The target was the hydrogenase maturation factor HypC from Azotobacter chroococcum mcd 1.

Target sequence: MCLAIPVRIEELLDEQSAVACIGGLRKTINVALLDDLKVGDYVILHVGFALQKLDEAEARRTLALLAELGQLAEAEQAAQGDAS

Starting binder: SMSPKELRYRLRILMRLARKAKKHEEARRIAEADFKELSKLAKAMDDPEVRRDYEEARALVEDLLAN

Structure prediction before any mutation:
């Protein structure tokens, strides 16, 4: 069971795919569920899918929550494995 | 064991996934799998906020899978 994390979009590849930075690694993620995505947007990433755009404040709050839960590093590693 | 705060976070992620999955087969499969796991945890936890989030997530997933 994977824990969703915020990531930043670094590159748009097509309607289905984008490159994000996950824990310092560039990985391809599935963006088929979203419209109007732009480079620099934050998204919540779950099992390889971007689910929703987040503003920067939401992304920061979510990262703080994951750190409080003690699960940020594990969540990043799992997300890297789910992406290509 | 998972805390109520973590379970609520996971339930809110499931709600977002269920709202977005539509006819996307892999996303629907993920939502169904997440719901099966999270429903067991939510039912075992005696927390009213978890219960409220669980009921909302259940309604969204049931609607997703029925359509």
């Amino acid at each position: 069971m994977c824990l969703a994390i915020p990531v930043r979009i670094e590159e748009l590849l097509d309607e289905q795919s984008a490159v994000a930075c996950i824990g310092g690694l560039r990985k391809t993620i599935n963006v088929a569920l979203l419209d109007d995505l732009k480079v620099g947007d934050y998204v919540i990433l779950h099992v390889g899918f971007a689910l929703q755009k987040l503003d920067e404040a939401e992304a920061r709050r979510t990262l703080a929550l994951l750190a409080e839960l003690g699960q940020l590093a594990e969540a990043e590693q799992a997300a890297q494995g789910d992406a290509s | 064991s998972m805390s109520p705060k973590e379970l609520r976070y996971r339930l809110r992620i499931l709600m977002r996934l269920a709202r977005k999955a539509k006819k996307h087969e892999e996303a629907r499969r993920i939502a169904e799998a997440d719901f099966k796991e999270l429903s067991k945890l939510a039912k075992a936890m005696d927390d009213p906020e978890v219960r409220r989030d669980y009921e909302e997530a259940r309604a969204l997933v049931e609607d997703l899978l029925a359509n």

All structures and binding changes here were computed, and none was confirmed by measurement.

## Mutant 1

We begin with p.Glu26Ile and p.Asp34Ser, in the binder's second helix. Glu26 rested against HypC's Phe49, and Asp34 hydrogen-bonded to its His46. The pair yielded a binder predicted to grip far less firmly than its parent, the starting design. No reliable pose emerged, so contacts could not explain the loss.

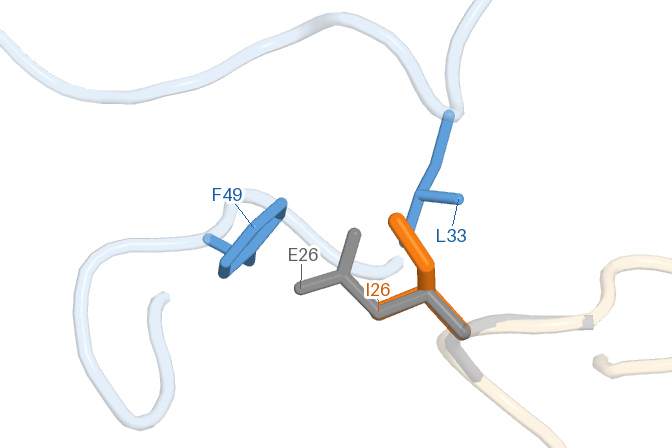
Replacement p.Glu26Ile near target Leu33 and Phe49 (blue), with the parent overlaid on the new pose, old side chain gray and new orange. These views use one predicted model apiece and draw its polar contacts as dashes; the text counts only contacts that most of the models share.

## Mutant 2

Next came p.Glu6Leu and p.His24Asn. Glu6, in the first helix, touched target Leu69 and hydrogen-bonded to Gln71; His24, in a loop, touched target Leu33 and Phe49. The computed verdict was improvement, and this became the parent. Asn24 kept both partners, while Leu6 met target Leu3, Leu69 and Gln71, plausibly suiting that leucine-rich patch better than a charge. Contacts with target Met1 were lost.

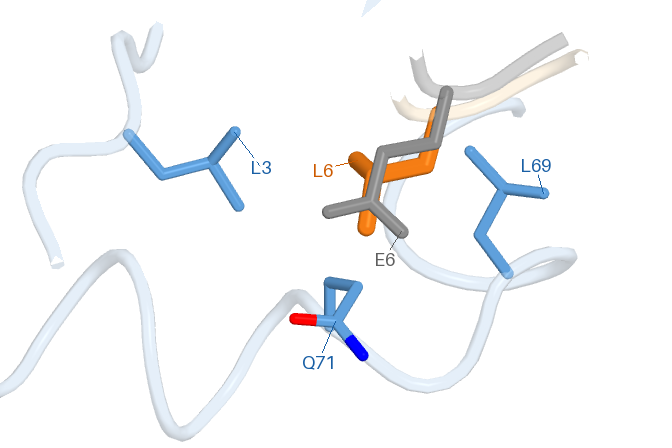
Replacement p.Glu6Leu with target Leu3, Leu69 and Gln71.

## Mutant 3

Then p.Arg10Met and p.Arg16Glu removed two arginines. Arg10 touched target Leu3; Arg16 hydrogen-bonded to target Gln52 and formed a salt bridge with Glu58. Adding both made predicted binding tighter, giving a new parent. Met10 lay against target Met1 and Leu3, Glu16 against Leu51 and Gln52, and binder Lys20 gained a hydrogen bond to Leu51's backbone. Better nonpolar packing may have outweighed the lost bridge.

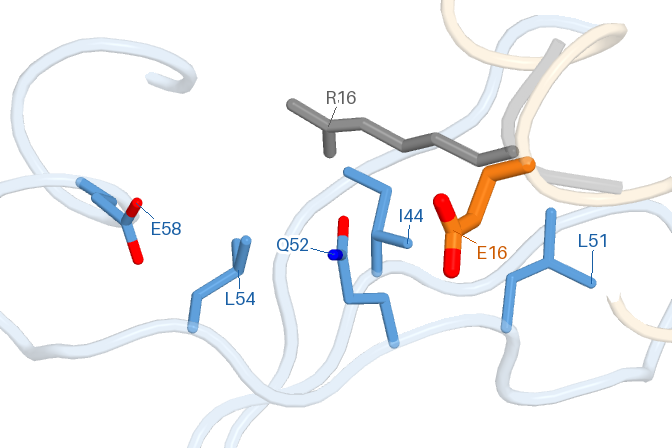
Replacement p.Arg16Glu with target Leu51, Gln52 and Glu58.

## Mutant 4

This mutant combined p.Glu16Ile, p.Asn24Phe and p.Arg58Lys. Glu16 touched target Leu51 and Gln52, Asn24 touched Leu33 and Phe49, and Arg58 had no lasting partner. The modelled complex was about as stable as before, so the parent stayed. Ile16 kept both neighbours and Phe24 only Leu33, suggesting that extra hydrophobic bulk bought little here.

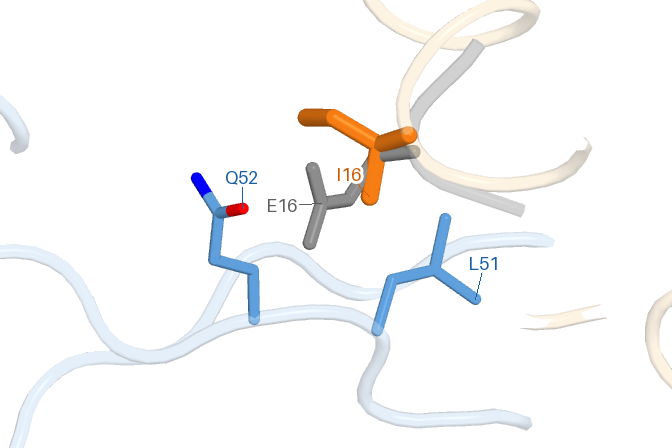
Replacement p.Glu16Ile with target Leu51 and Gln52.

## Mutant 5

Here p.Glu16Ile, beside target Leu51 and Gln52, joined p.Met10Gln and p.Lys20Gln. Met10 touched target Met1 and Leu3; Lys20 touched target Leu33 and bonded to Leu51's backbone. The resulting binder was expected to grip about as firmly as the parent, which remained. All three positions kept their contacts, so glutamine could apparently stand in for either long side chain.

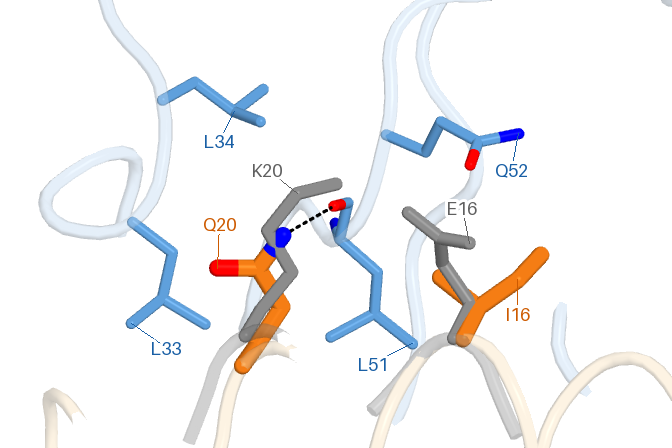
Replacements p.Lys20Gln and p.Glu16Ile with target Leu33, Leu51 and Gln52.

## Mutant 6

Now consider p.Ile13Thr, p.Phe35Leu and p.Leu41Lys. Only Ile13 steadily touched the target, at Ala4 and His46. The predicted verdict was improvement, and all three were carried forward. Their contacts were unchanged, leaving the gain unexplained, though a small polar threonine might sit more comfortably beside histidine.

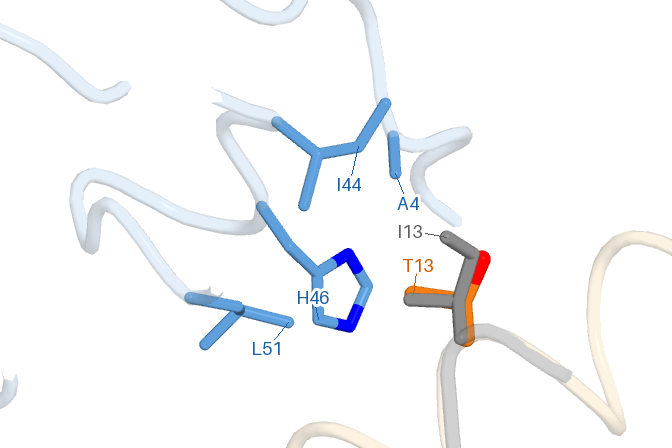
Replacement p.Ile13Thr with target Ala4 and His46.

## Mutant 7

The next pair was p.Tyr9Thr and p.Glu16His. Tyr9 lay among target Ala4, Thr62, Leu65 and Leu66, hydrogen-bonding to Ala4's backbone; Glu16 touched target Leu51 and Gln52. Adding these made computed binding far weaker, and neither was kept. His16 hydrogen-bonded to Gln52, but Thr9 only grazed Leu65. Threonine was probably too short to fill the space the ring left.

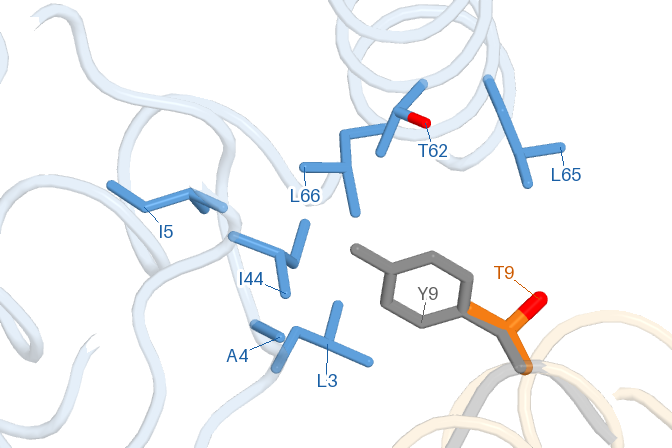
Replacement p.Tyr9Thr with target Ala4, Thr62, Leu65 and Leu66.

## Mutant 8

With p.Glu16Val and p.Asn24Ile, we return to Glu16 on target Leu51 and Gln52, and Asn24 on target Leu33 and Phe49. The complex was predicted to be about equally stable, and the parent stood. Both branched side chains kept those partners, again suggesting tolerant positions.

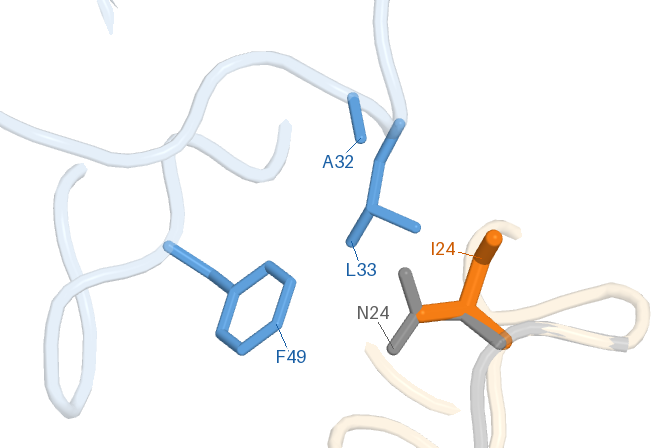
Replacement p.Asn24Ile with target Ala32, Leu33 and Phe49.

## Mutant 9

Then came p.Lys5Ile, p.Glu16Ile and p.Leu65Ile. Lys5 touched target Leu65 and Leu69 and paired with Glu68; Glu16 touched target Leu51 and Gln52; the binder's own Leu65 had no regular partner. These yielded a similar modelled grip, leaving the parent in place. Ile16 held its contacts, while Ile5 retained only target Leu65, so the salt bridge seemed dispensable.

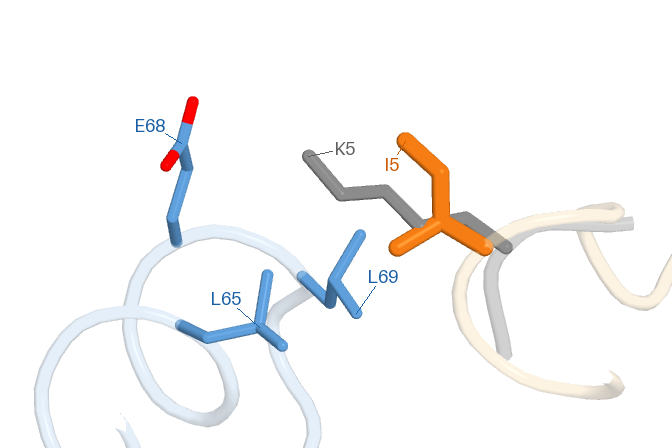
Replacement p.Lys5Ile with target Leu65, Glu68 and Leu69.

## Mutant 10

This one carried p.Leu6Ile, p.Thr13Val and p.Glu26Ser. On HypC, Leu6's partners were Leu3, Leu69 and Gln71, Thr13's were Ala4 and His46, and Glu26's was Phe49. The computed verdict was impairment, so the parent stayed. Val13 and Ser26 kept their partners, but Ile6 lost Gln71, and binder Lys5 and Tyr9 also shed contacts. Altered branching at position 6, or losing threonine's hydroxyl, could have contributed.

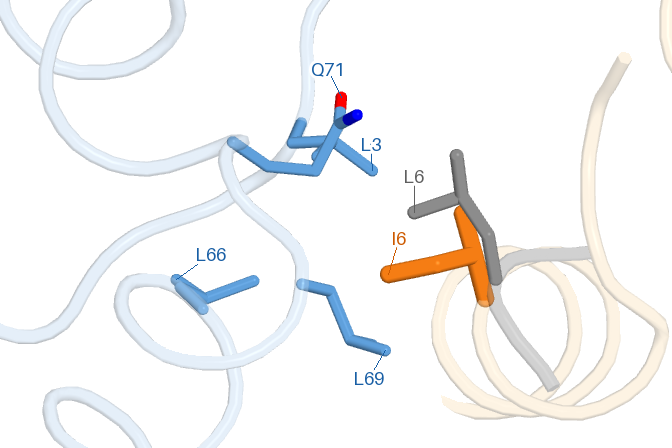
Replacement p.Leu6Ile with target Leu3, Leu69 and Gln71.

## Mutant 11

Next, p.Met10Gln and p.Thr13Ile changed the residues facing target Met1 and Leu3, and Ala4 and His46, respectively. Adding them made predicted binding weaker, and they were dropped. Both kept their contacts, though binder Ala27 left target Phe49. Since Gln10 had been tolerated earlier, suspicion fell on Ile13, without proof.

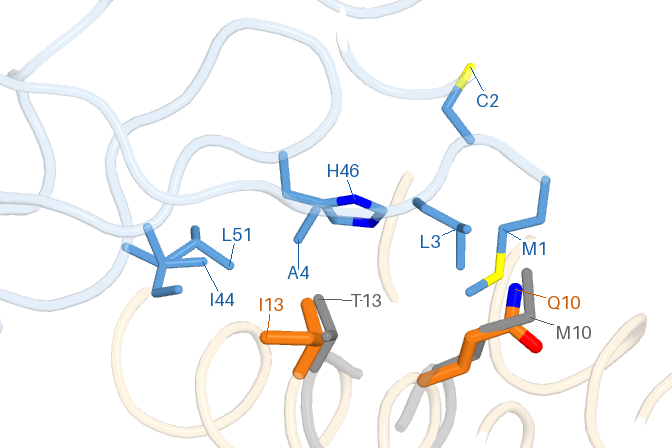
Replacements p.Thr13Ile and p.Met10Gln with target Met1, Leu3, Ala4 and His46.

## Mutant 12

Take p.Lys20Tyr with p.Leu38Val. Lys20 touched target Leu33 and bonded to Leu51's backbone; Leu38, in this parent, touched target Met1. With both, the modelled complex was far less stable, and the parent remained. Tyr20 shifted onto target Leu34, Leu51 and Gln52, while Val38 scarcely reached Met1. Ring bulk or lost reach seemed likelier causes than the missing hydrogen bond, which neutral mutants had also lost.

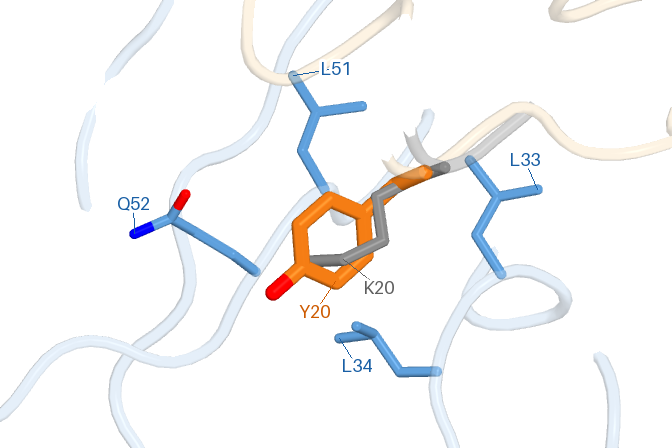
Replacement p.Lys20Tyr with target Leu33, Leu34, Leu51 and Gln52.

## Mutant 13

Here the replacements were p.Ala21Phe and p.Asp34Thr. Ala21 brushed target Leu33; Asp34 touched target Met1 and hydrogen-bonded to His46. They yielded a binder predicted to grip far less firmly, which was set aside. Its pose was too uncertain to interpret, though crowding or a lost histidine bond was conceivable.

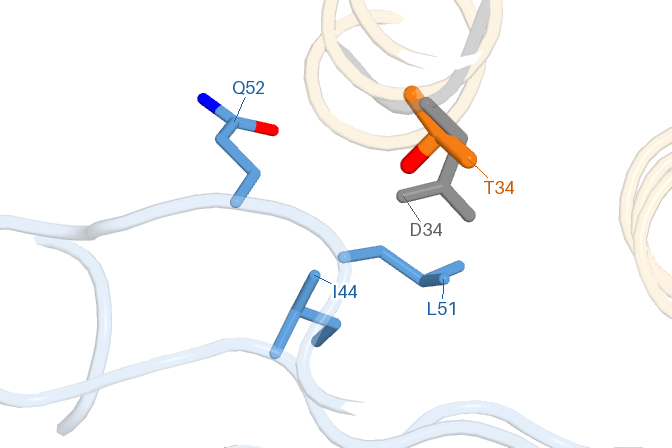
Replacement p.Asp34Thr near target Ile44, Leu51 and Gln52, with the parent overlaid on the new pose.

## Mutant 14

The second helix then received p.Glu26Gly, p.Asp34Gln and p.Glu37Phe. Glu26 touched target Phe49, Asp34 engaged target Met1 and His46, and Glu37 skimmed Met1. The predicted verdict was severe impairment, and the parent stood. Gly26 hardly met Phe49, Phe37 found no lasting partner, and Gln34 bonded instead to target Cys2's backbone. Aspartate's short, charged side chain may suit His46 particularly well, although it was never replaced alone.

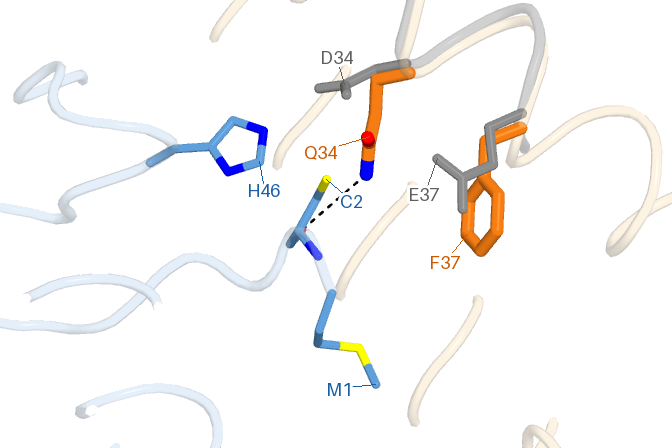
Replacements p.Asp34Gln and p.Glu37Phe with target Met1, Cys2 and His46.

## Mutant 15

Now take p.Leu6Glu and p.Asn24Gly. Leu6 touched target Leu3, Leu69 and Gln71; Asn24 touched target Leu33 and Phe49. Adding both made computed binding far weaker, so the parent was retained. Glu6 hydrogen-bonded to Gln71 but lost Leu3, and Gly24 kept only a faint contact with Leu33. Reduced packing and a floppier loop were plausible causes.

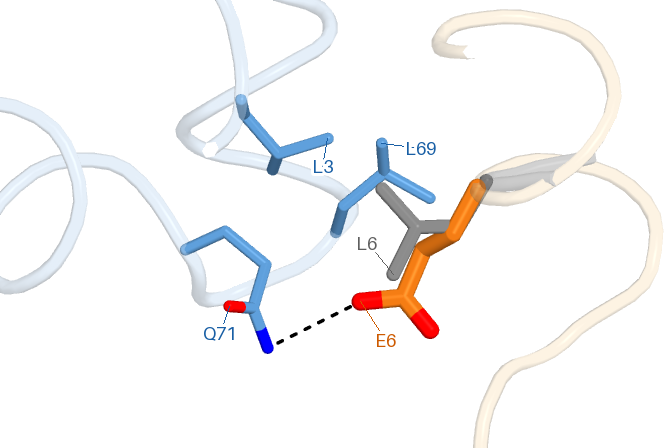
Replacement p.Leu6Glu with target Leu3, Leu69 and Gln71.

## What HypC wanted

The best design was mutant 6, predicted to bind far better than the start, with a confidently modelled interface. It carried p.Glu6Leu, p.Arg10Met, p.Ile13Thr, p.Arg16Glu, p.His24Asn, p.Phe35Leu and p.Leu41Lys.

Final binder: SMSPKLLRYMLRTLMELARKAKKNEEARRIAEADLKELSKKAKAMDDPEVRRDYEEARALVEDLLAN

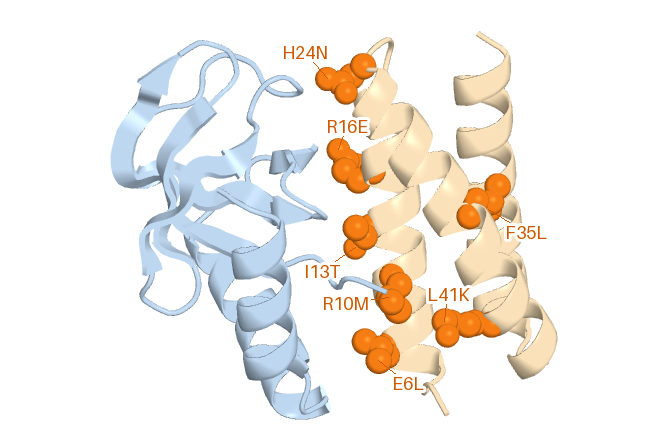
The final complex, with the target pale blue, the binder pale orange and side chains differing from the start as orange spheres.

Because replacements always came in groups, the lessons for single positions are inferences. Along the binder's first helix, the predictions favored leucine at 6 and methionine at 10 against HypC's nonpolar amino terminus, tyrosine at 9 spanning target Ala4 and the nearby helix, and small, polar threonine at 13. They also favored aspartate at 34 for target His46, a long flexible side chain at 20, and leucine's reach at 38. Binder Leu17, Ala27 and Ile30 supplied further nonpolar contacts but were never varied.

Position 16 tolerated glutamate, isoleucine or valine, and position 24 asparagine, isoleucine or phenylalanine. The predictions argued against shrinking Tyr9, replacing Asp34 or Glu26, and placing a charge at 6, a purely nonpolar side chain at 13, a ring at 20 or glycine at 24.